# Nanobody mutations at the surface of a DUF930 protein

The surface covered by this nanobody was a stretch of helices and the neighboring strands and loops of a DUF930 domain-containing protein from Hyphomicrobiales. It mixed acidic and amide side chains with hydrophobic and aromatic ones. Every structure and every judgment of binding here came from computation, not experiment.

Target sequence: MKYASCPFAAGFIYIIATTNVFAINALETQQLEQLDTQTRLEQRCDIEAMERLHKDTKWSPDKVLAYAYSDPKTGHHSIKAEGAAFRAKGKWYHLSYNCIAEDNHITIKSFDYKIGKLIPRKNWEKHYLVP

Starting nanobody: EVQLVESGGGLVQPGGSLRLSCAASGVDYIGYLIGWFRQAPGKGREFVATHYHLPHYQRTNYADSVKGRFTISRDNAGNSVYLQMNSLRAEDTAVYYCLFRDLGFYSRPGRLMYWGQGTQVTVSS

Folding the sequences together gives this model.
């Protein structure tokens, strides 16, 4: 996240660019830190997916599954989930995301995603997508 | 709501075995994390074993101090999680807690995991 300087020259603050970093709260951090490092990364990235979808779009997701259609590719601090899915308002949608975290697996360095098509209900059961 | 009840703790001599059980209700066993943590007197809660489960991907992790001695497992039909503990040592003495997490679910900040109330394991001659 890049910071922008404050524009004070005209006696107005027209735009103060704030760091738009989604930071999970202290209790959530404590809970994640109790997990092994790989599970922590996986859970943190799914949380970021849900928050970014909520913030950037009209969706209000309540579930993200990184493994719905295929295994994600994991690095030491990264997850590329090309076969993900998310649930919002009782419907499932295809999702792909790229997530890179800091060494602590709490702070997100970068997160990109792409929303795909609605997943027909007939396909939910075989991909374990709960209603 | 999710409810977890541990059992199977007790007093055992070094080198002995115990099997802990965690009866879980109100859980969805499609995508889940289950696990065991422990807390010795005067110490923080520490990781013992976790099982990360999705329908086409699974992973089990153990703390280095228990690898080869402890085994986490699950009875799908009975909604129970187990920890088989073999070759017990004095340093294994602790209260053991069962853990459950619904993977991918995040409806509000503050509650990611559910814990049981614990069961005491004491390893002493």
């Amino acid at each position: 996240m890049k910071y922008a300087s404050c524009p004070f020259a005209a006696g107005f603050i027209y735009i103060i660019a704030t760091t738009n970093v989604f930071a999970i709260n202290a209790l959530e951090t404590q809970q994640l830190e109790q997990l092994d490092t790989q599970t922590r990364l996986e859970q943190r990235c799914d949380i970021e997916a849900m928050e970014r979808l909520h913030k950037d779009t009209k969706w209000s997701p309540d579930k993200v599954l990184a493994y719905a259609y295929s295994d994600p590719k994991t690095g030491h601090h990264s997850i590329k989930a090309e076969g993900a899915a998310f649930r919002a308002k009782g419907k499932w949608y295809h999702l792909s995301y790229n997530c890179i975290a800091e060494d602590n697996h709490i702070t997100i360095k970068s997160f990109d995603y792409k929303i795909g098509k609605l997943i027909p209900r007939k396909n939910w059961e075989k991909h374990y997508l709960v209603p | 709501e999710v409810q977890l009840v541990e059992s199977g703790g007790g007093l055992v001599q070094p080198g002995g075995s115990l099997r802990l059980s965690c009866a879980a209700s109100g859980v969805d066993y499609i995508g889940y994390l289950i696990g065991w943590f422990r807390q010795a007197p005067g110490k923080g809660r520490e990781f013992v074993a976790t099982h990360y489960h999705l329908p086409h991907y699974q992973r089990t992790n153990y703390a280095d101090s228990v690898k080869g001695r402890f085994t986490i497992s699950r009875d799908n039909a009975g909604n129970s999680v187990y920890l088989q503990m073999n070759s017990l040592r004095a340093e294994d003495t602790a209260v053991y807690y069962c853990l459950f997490r619904d993977l991918g679910f995040y409806s509000r900040p503050g509650r990611l995991m559910y814990w049981g109330q614990g069961t005491q394991v004491t390893v002493s001659s």

Residues are numbered sequentially along each chain, not by an antibody scheme. All mutations were in the binder, and each mutant was compared with the parent, the best design up to that point.

1. D28Y+Y52T+R59G ranked far worse than the starting design. In CDR2, Y52 had packed against target T39 and E42 and hydrogen-bonded to E42, while R59 had formed a salt bridge with that same glutamate. D28, in CDR1, had only grazed target V130. Shortening both partners of E42 may have been costly, but the mutant had no reliable pose to inspect.

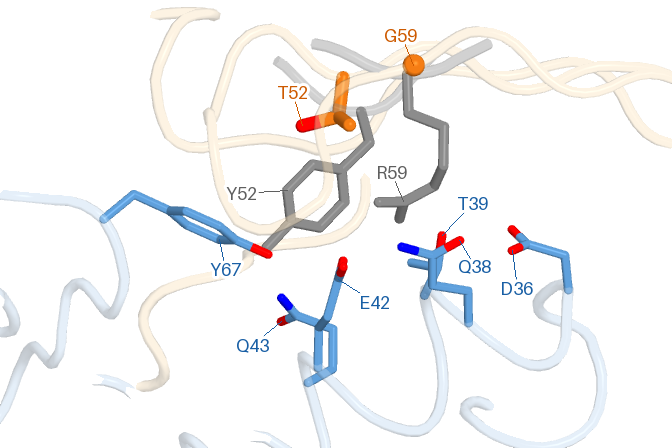
R59G and Y52T near target Q38, T39 and E42, with the mutant laid onto the parent's pose (old side chains gray, new ones orange, target residues blue). The close-ups each come from a single predicted structure, whose polar contacts are dashed; only those that persist from model to model count as bonds in the text.

2. P55V+G104L also ranked far worse. P55 in CDR2 had rested on target Y128, and G104 in CDR3 had made a backbone-to-backbone hydrogen bond with target V64. Such close approaches can leave little room for a side chain, though without a dependable model neither mutation could be singled out.

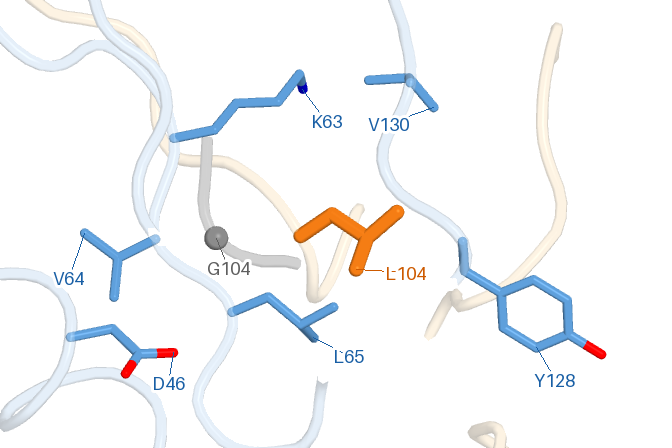
G104L beside target K63, V64 and L65.

3. I30R+G31N ranked far better and became the parent. In CDR1, I30 had packed on target Y128; the longer arginine reached V130 as well. G31 had made no lasting contact, whereas asparagine lay against target K63, L65 and Y128 and hydrogen-bonded to the Y128 backbone. Binder Y106 also gained a backbone bond to target D62. Together, the mutations seemed to anchor CDR1 on the target's C-terminal loop.

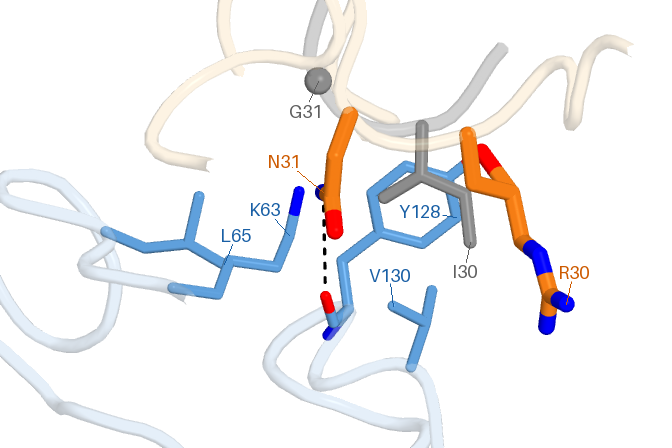
I30R and G31N with target K63, L65, Y128 and V130.

4. L33Q+R101V+P109I ranked worse. Q33 in CDR1 added hydrogen bonds to target D36 and T39, where leucine had made only light contact. In CDR3, however, valine could only pack against target Q43, which R101 had hydrogen-bonded, and I109 lost proline's faint contact with target N25 and E28. The Y106 backbone bond to target D62 went too. These losses apparently outweighed the new bonds.

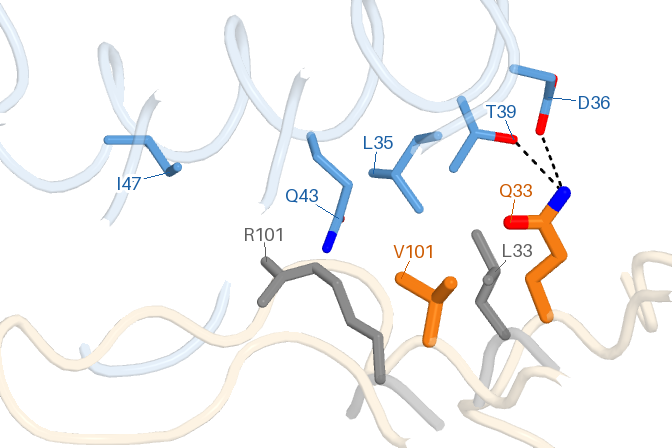
L33Q and R101V near target D36, T39 and Q43.

5. With L54G+Y106T, the ranking was far worse. Y106 in CDR3 had spread across target E28, I47, M50 and E51, with hydrogen bonds to E28 and the D62 backbone. Threonine merely brushed M50 and D62. In CDR2, glycine gave up most of L54's packing on target Y67. The smaller residues probably left both patches poorly covered.

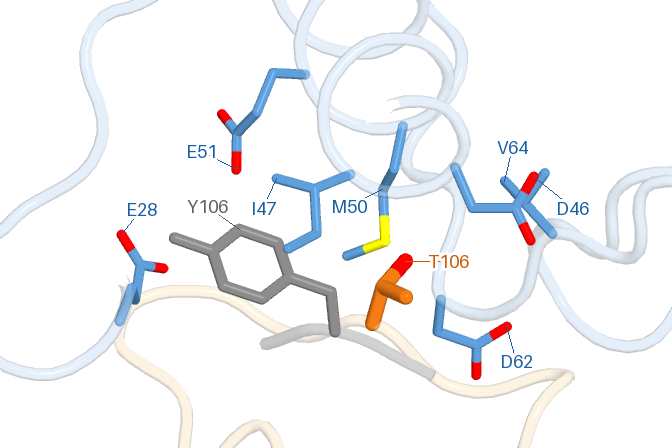
Y106T among target E28, I47, M50, E51 and D62.

6. G104L+Y106W came out far worse. L104 packed on target K63 but lacked glycine's backbone bond to V64. W106 kept only target M50 from the tyrosine's partners. Tryptophan is larger and has no hydroxyl, so aromatic character alone may not have been enough, although the leucine could also have displaced CDR3.

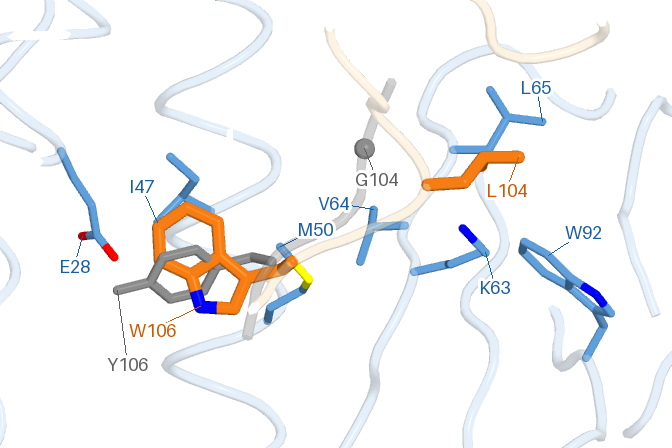
Y106W and G104L with target E28, I47, M50, K63 and V64.

7. Y52V+D102K ranked far worse. V52 lost the tyrosine's contacts with target T39 and E42. In CDR3, D102 had formed a salt bridge with target K63; lysine reversed that charge and only skimmed target Q43. The nearby bond between binder G104 and target V64 disappeared as well, suggesting that the salt bridge had helped seat the loop.

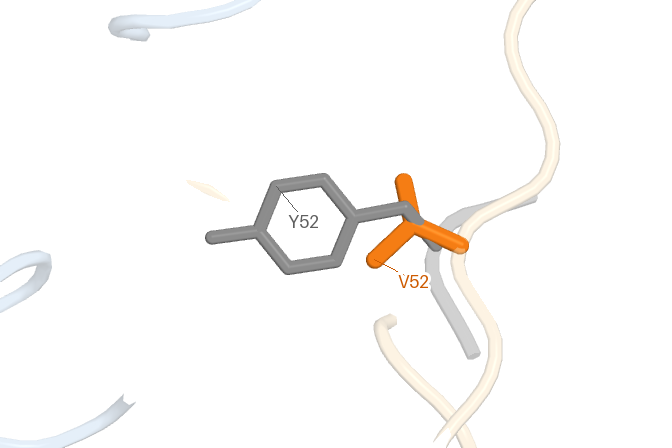
Y52V, with the parent laid onto the new pose and no target residue near enough to be drawn.

8. R101Q+D102Q likewise ranked far worse. Q101 leaned on target L35 instead of hydrogen-bonding to Q43, and Q102 lost the salt bridge to target K63. Binder Y106 and R108 both let go of target E51. Neutral amides seemed a poor substitute for this charged pair in CDR3.

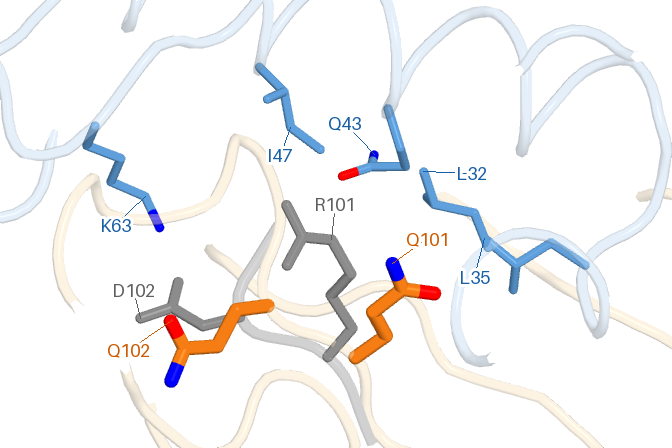
R101Q and D102Q near target L35, Q43 and K63.

9. Y52H+L54E ranked about level with the parent, which was retained. Histidine still packed on target T39 and hydrogen-bonded to it instead of E42. E54 preserved leucine's packing on target Y67, despite bringing a negative charge close to E42. This part of CDR2 appeared tolerant, and the bond from position 52 to E42 dispensable.

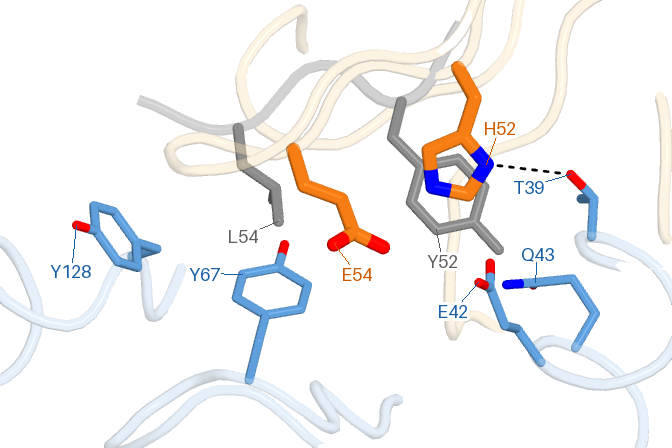
Y52H and L54E with target T39, E42 and Y67.

10. Y52L+R59W+Y106W ranked far worse. The mutations removed Y52's hydrogen bond and R59's salt bridge to target E42, along with the Y106 hydroxyl that had bonded to target E28. Leaving both glutamates without these partners was a plausible cause, but the pose was too uncertain to confirm it.

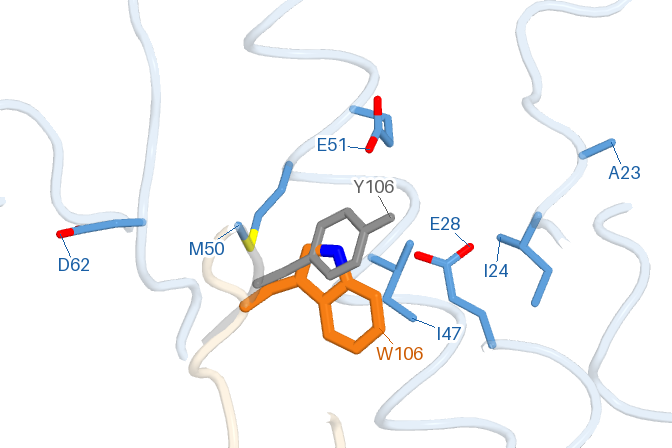
Y106W near target E28, I47, M50 and E51.

11. S107A+M113L ranked better, and both CDR3 mutations were carried forward. Position 107 had no stable target contact before or after. L113 kept methionine's backbone bond to target Q31 and its packing on Q31 and L35, and added Q34. The branched leucine may have fitted this helix more snugly, though an indirect effect of the alanine remained possible.

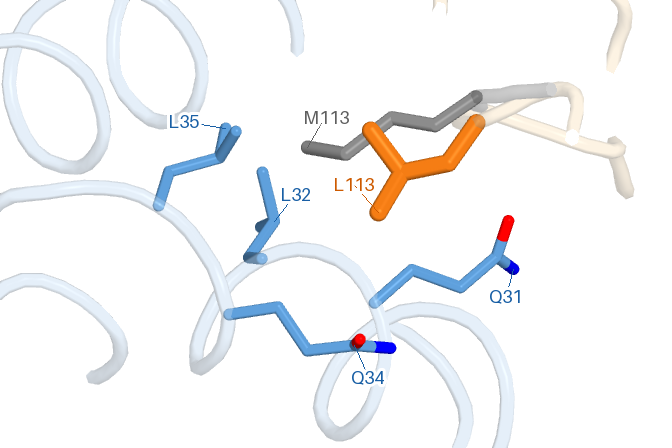
M113L against target Q31, Q34 and L35.

12. Y106V+L112S ranked far worse than that new parent. Valine held on to target I47 and M50 but lost E28, E51 and D62. L112, also in CDR3, had packed among target E28, Q31, L32 and I47 and bonded to Q31 through its backbone; serine kept none of this. Both large side chains had probably been needed to cover the helical face.

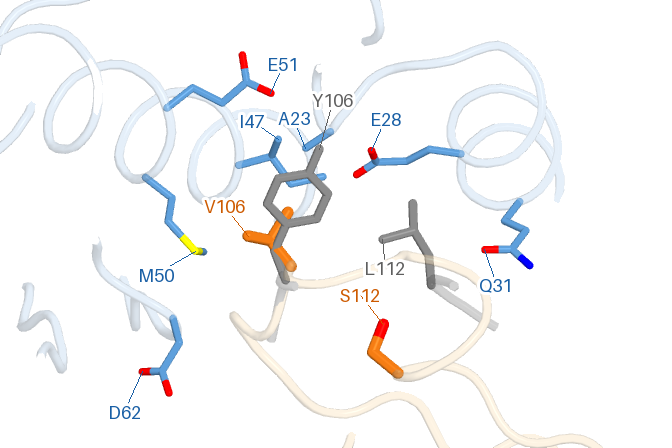
Y106V and L112S with target E28, Q31, I47, M50 and E51.

13. For R30K+F105H, the result was a far worse ranking. Lysine packed on target V130 as arginine had. In CDR3, histidine weakened F105's packing on target D62 to a glancing contact with D62 and K63, and binder L103 and L113 lost target Q43 and Q34, respectively. These modest changes did not readily explain so large a drop.

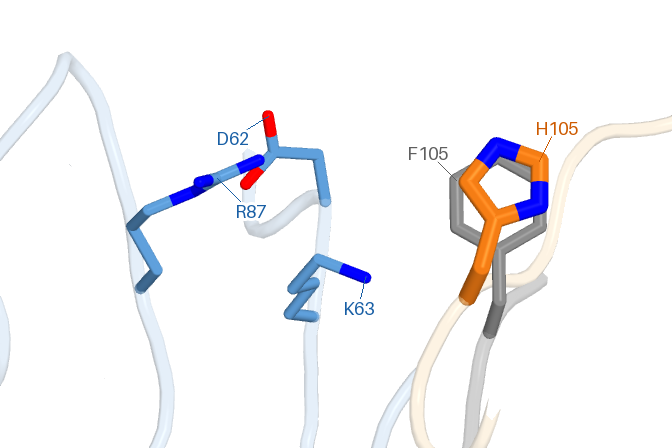
F105H beside target D62 and K63.

14. Y52L+P55Y+F105V ranked better and took over as the parent. Proline had packed only on target Y128, whereas Y55 extended across A68, Y69, K126, H127 and Y128. V105 lay on target K63 rather than D62, and L52 retained little contact with target T39 and E42. The broad tyrosine contact was the likeliest gain, though it was not tested alone. Y52L had also been in mutant 10, so its effect depended on its companions, or they had caused that drop.

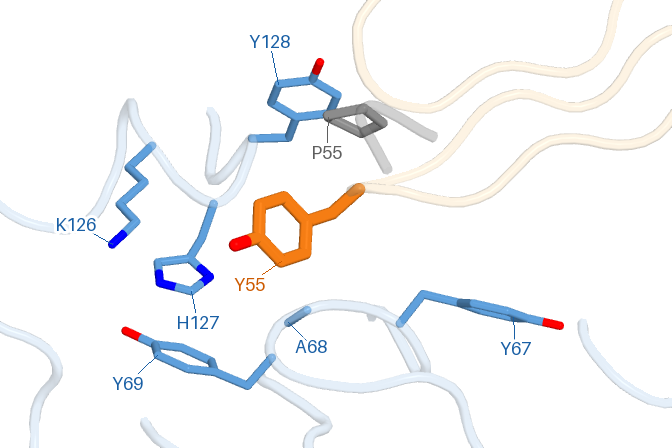
P55Y with target A68, Y69, K126, H127 and Y128, with the previous parent laid onto the new pose.

15. Y57L+R101K+R108N ranked far worse. K101 preserved the hydrogen bond to target Q43. N108, however, lost the CDR3 arginine's salt bridge with target E51 and its bond to the A23 backbone. In CDR2, position 57 moved from target Y67 to D71, and Y55 left target A68 and Y69. Either loop's losses could have accounted for the result.

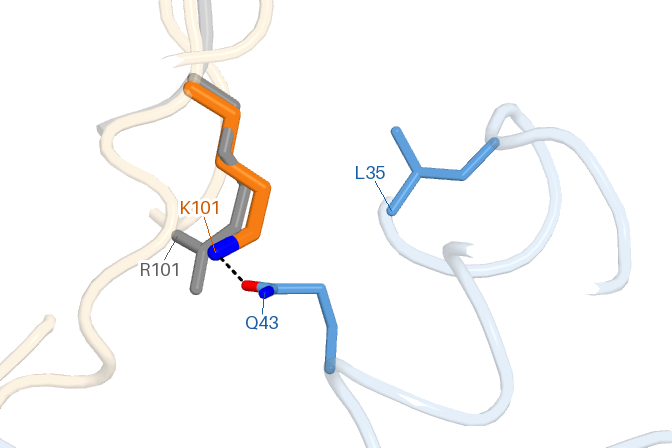
R101K next to target L35 and Q43.

16. R30Q+Y106L+L112R ranked far worse, too. Q30 traded packing on target Y128 and V130 for a hydrogen bond to K63. L106 made no persistent contact, and R112 only grazed target L27 and Q31. The whole pose shifted, consistent with Y106 and L112 having held CDR3 against the helices.

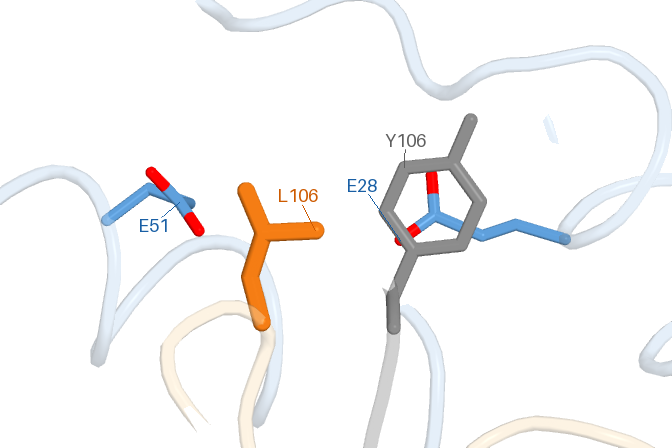
Y106L near target E28 and E51, with the parent laid onto the new pose.

17. V105Q+R111S ranked far worse. Both CDR3 mutations made hydrogen bonds: Q105 to the target D62 backbone, replacing valine's packing on K63, and S111 to target Q31, which arginine had hardly touched. Yet binder Y106 lost its bond to target E28, and Y55 lost target A68 and Y69. The new bonds seemed to come at the expense of established contacts.

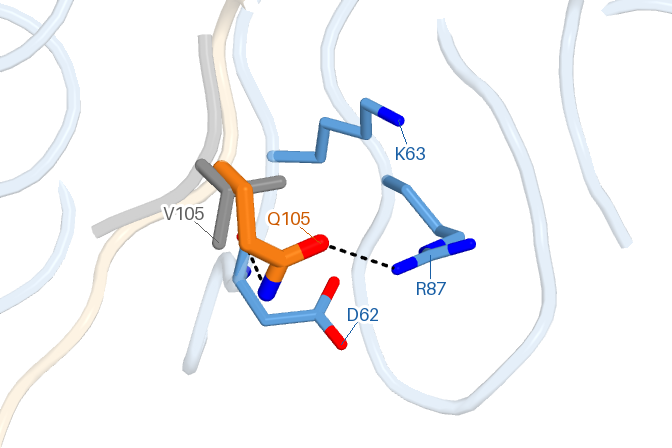
V105Q beside target D62 and K63.

The best design overall was mutant 14, carrying I30R+G31N+Y52L+P55Y+F105V+S107A+M113L. It ranked far better than the start, with a confidently predicted interface.

Its sequence: EVQLVESGGGLVQPGGSLRLSCAASGVDYRNYLIGWFRQAPGKGREFVATHLHLYHYQRTNYADSVKGRFTISRDNAGNSVYLQMNSLRAEDTAVYYCLFRDLGVYARPGRLLYWGQGTQVTVSS

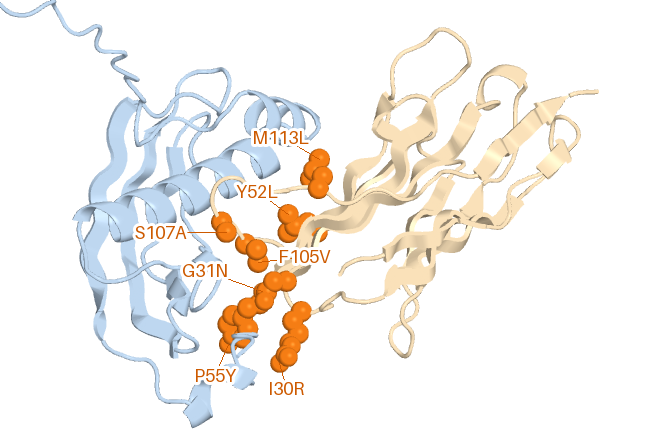
The final complex, with the target pale blue, the binder pale orange and side chains that differ from the start as orange spheres.

Because mutations always came in groups, preferences at single positions remained inferences. The predictions favored a CDR3 with tyrosine at 106, bridging target E28 and the I47/M50 patch, and leucines at 112 and 113 against the helix around target Q31. They also favored glycine at 104 for the backbone bond to target V64, and a hydrophobic residue at 105. Charges were best kept matched, with binder D102 facing target K63, R108 facing E51 and R59 facing E42, while binder R101 bonded to target Q43. On the target's C-terminal loop around Y128, the preferred binder residues were R30, N31 and a broad aromatic, Y55. Position 52 was more forgiving.

The predictions argued against replacing binder Y106, shrinking or charging L112, adding bulk at 104, breaking the salt bridges, or gaining hydrogen bonds at the cost of existing packing.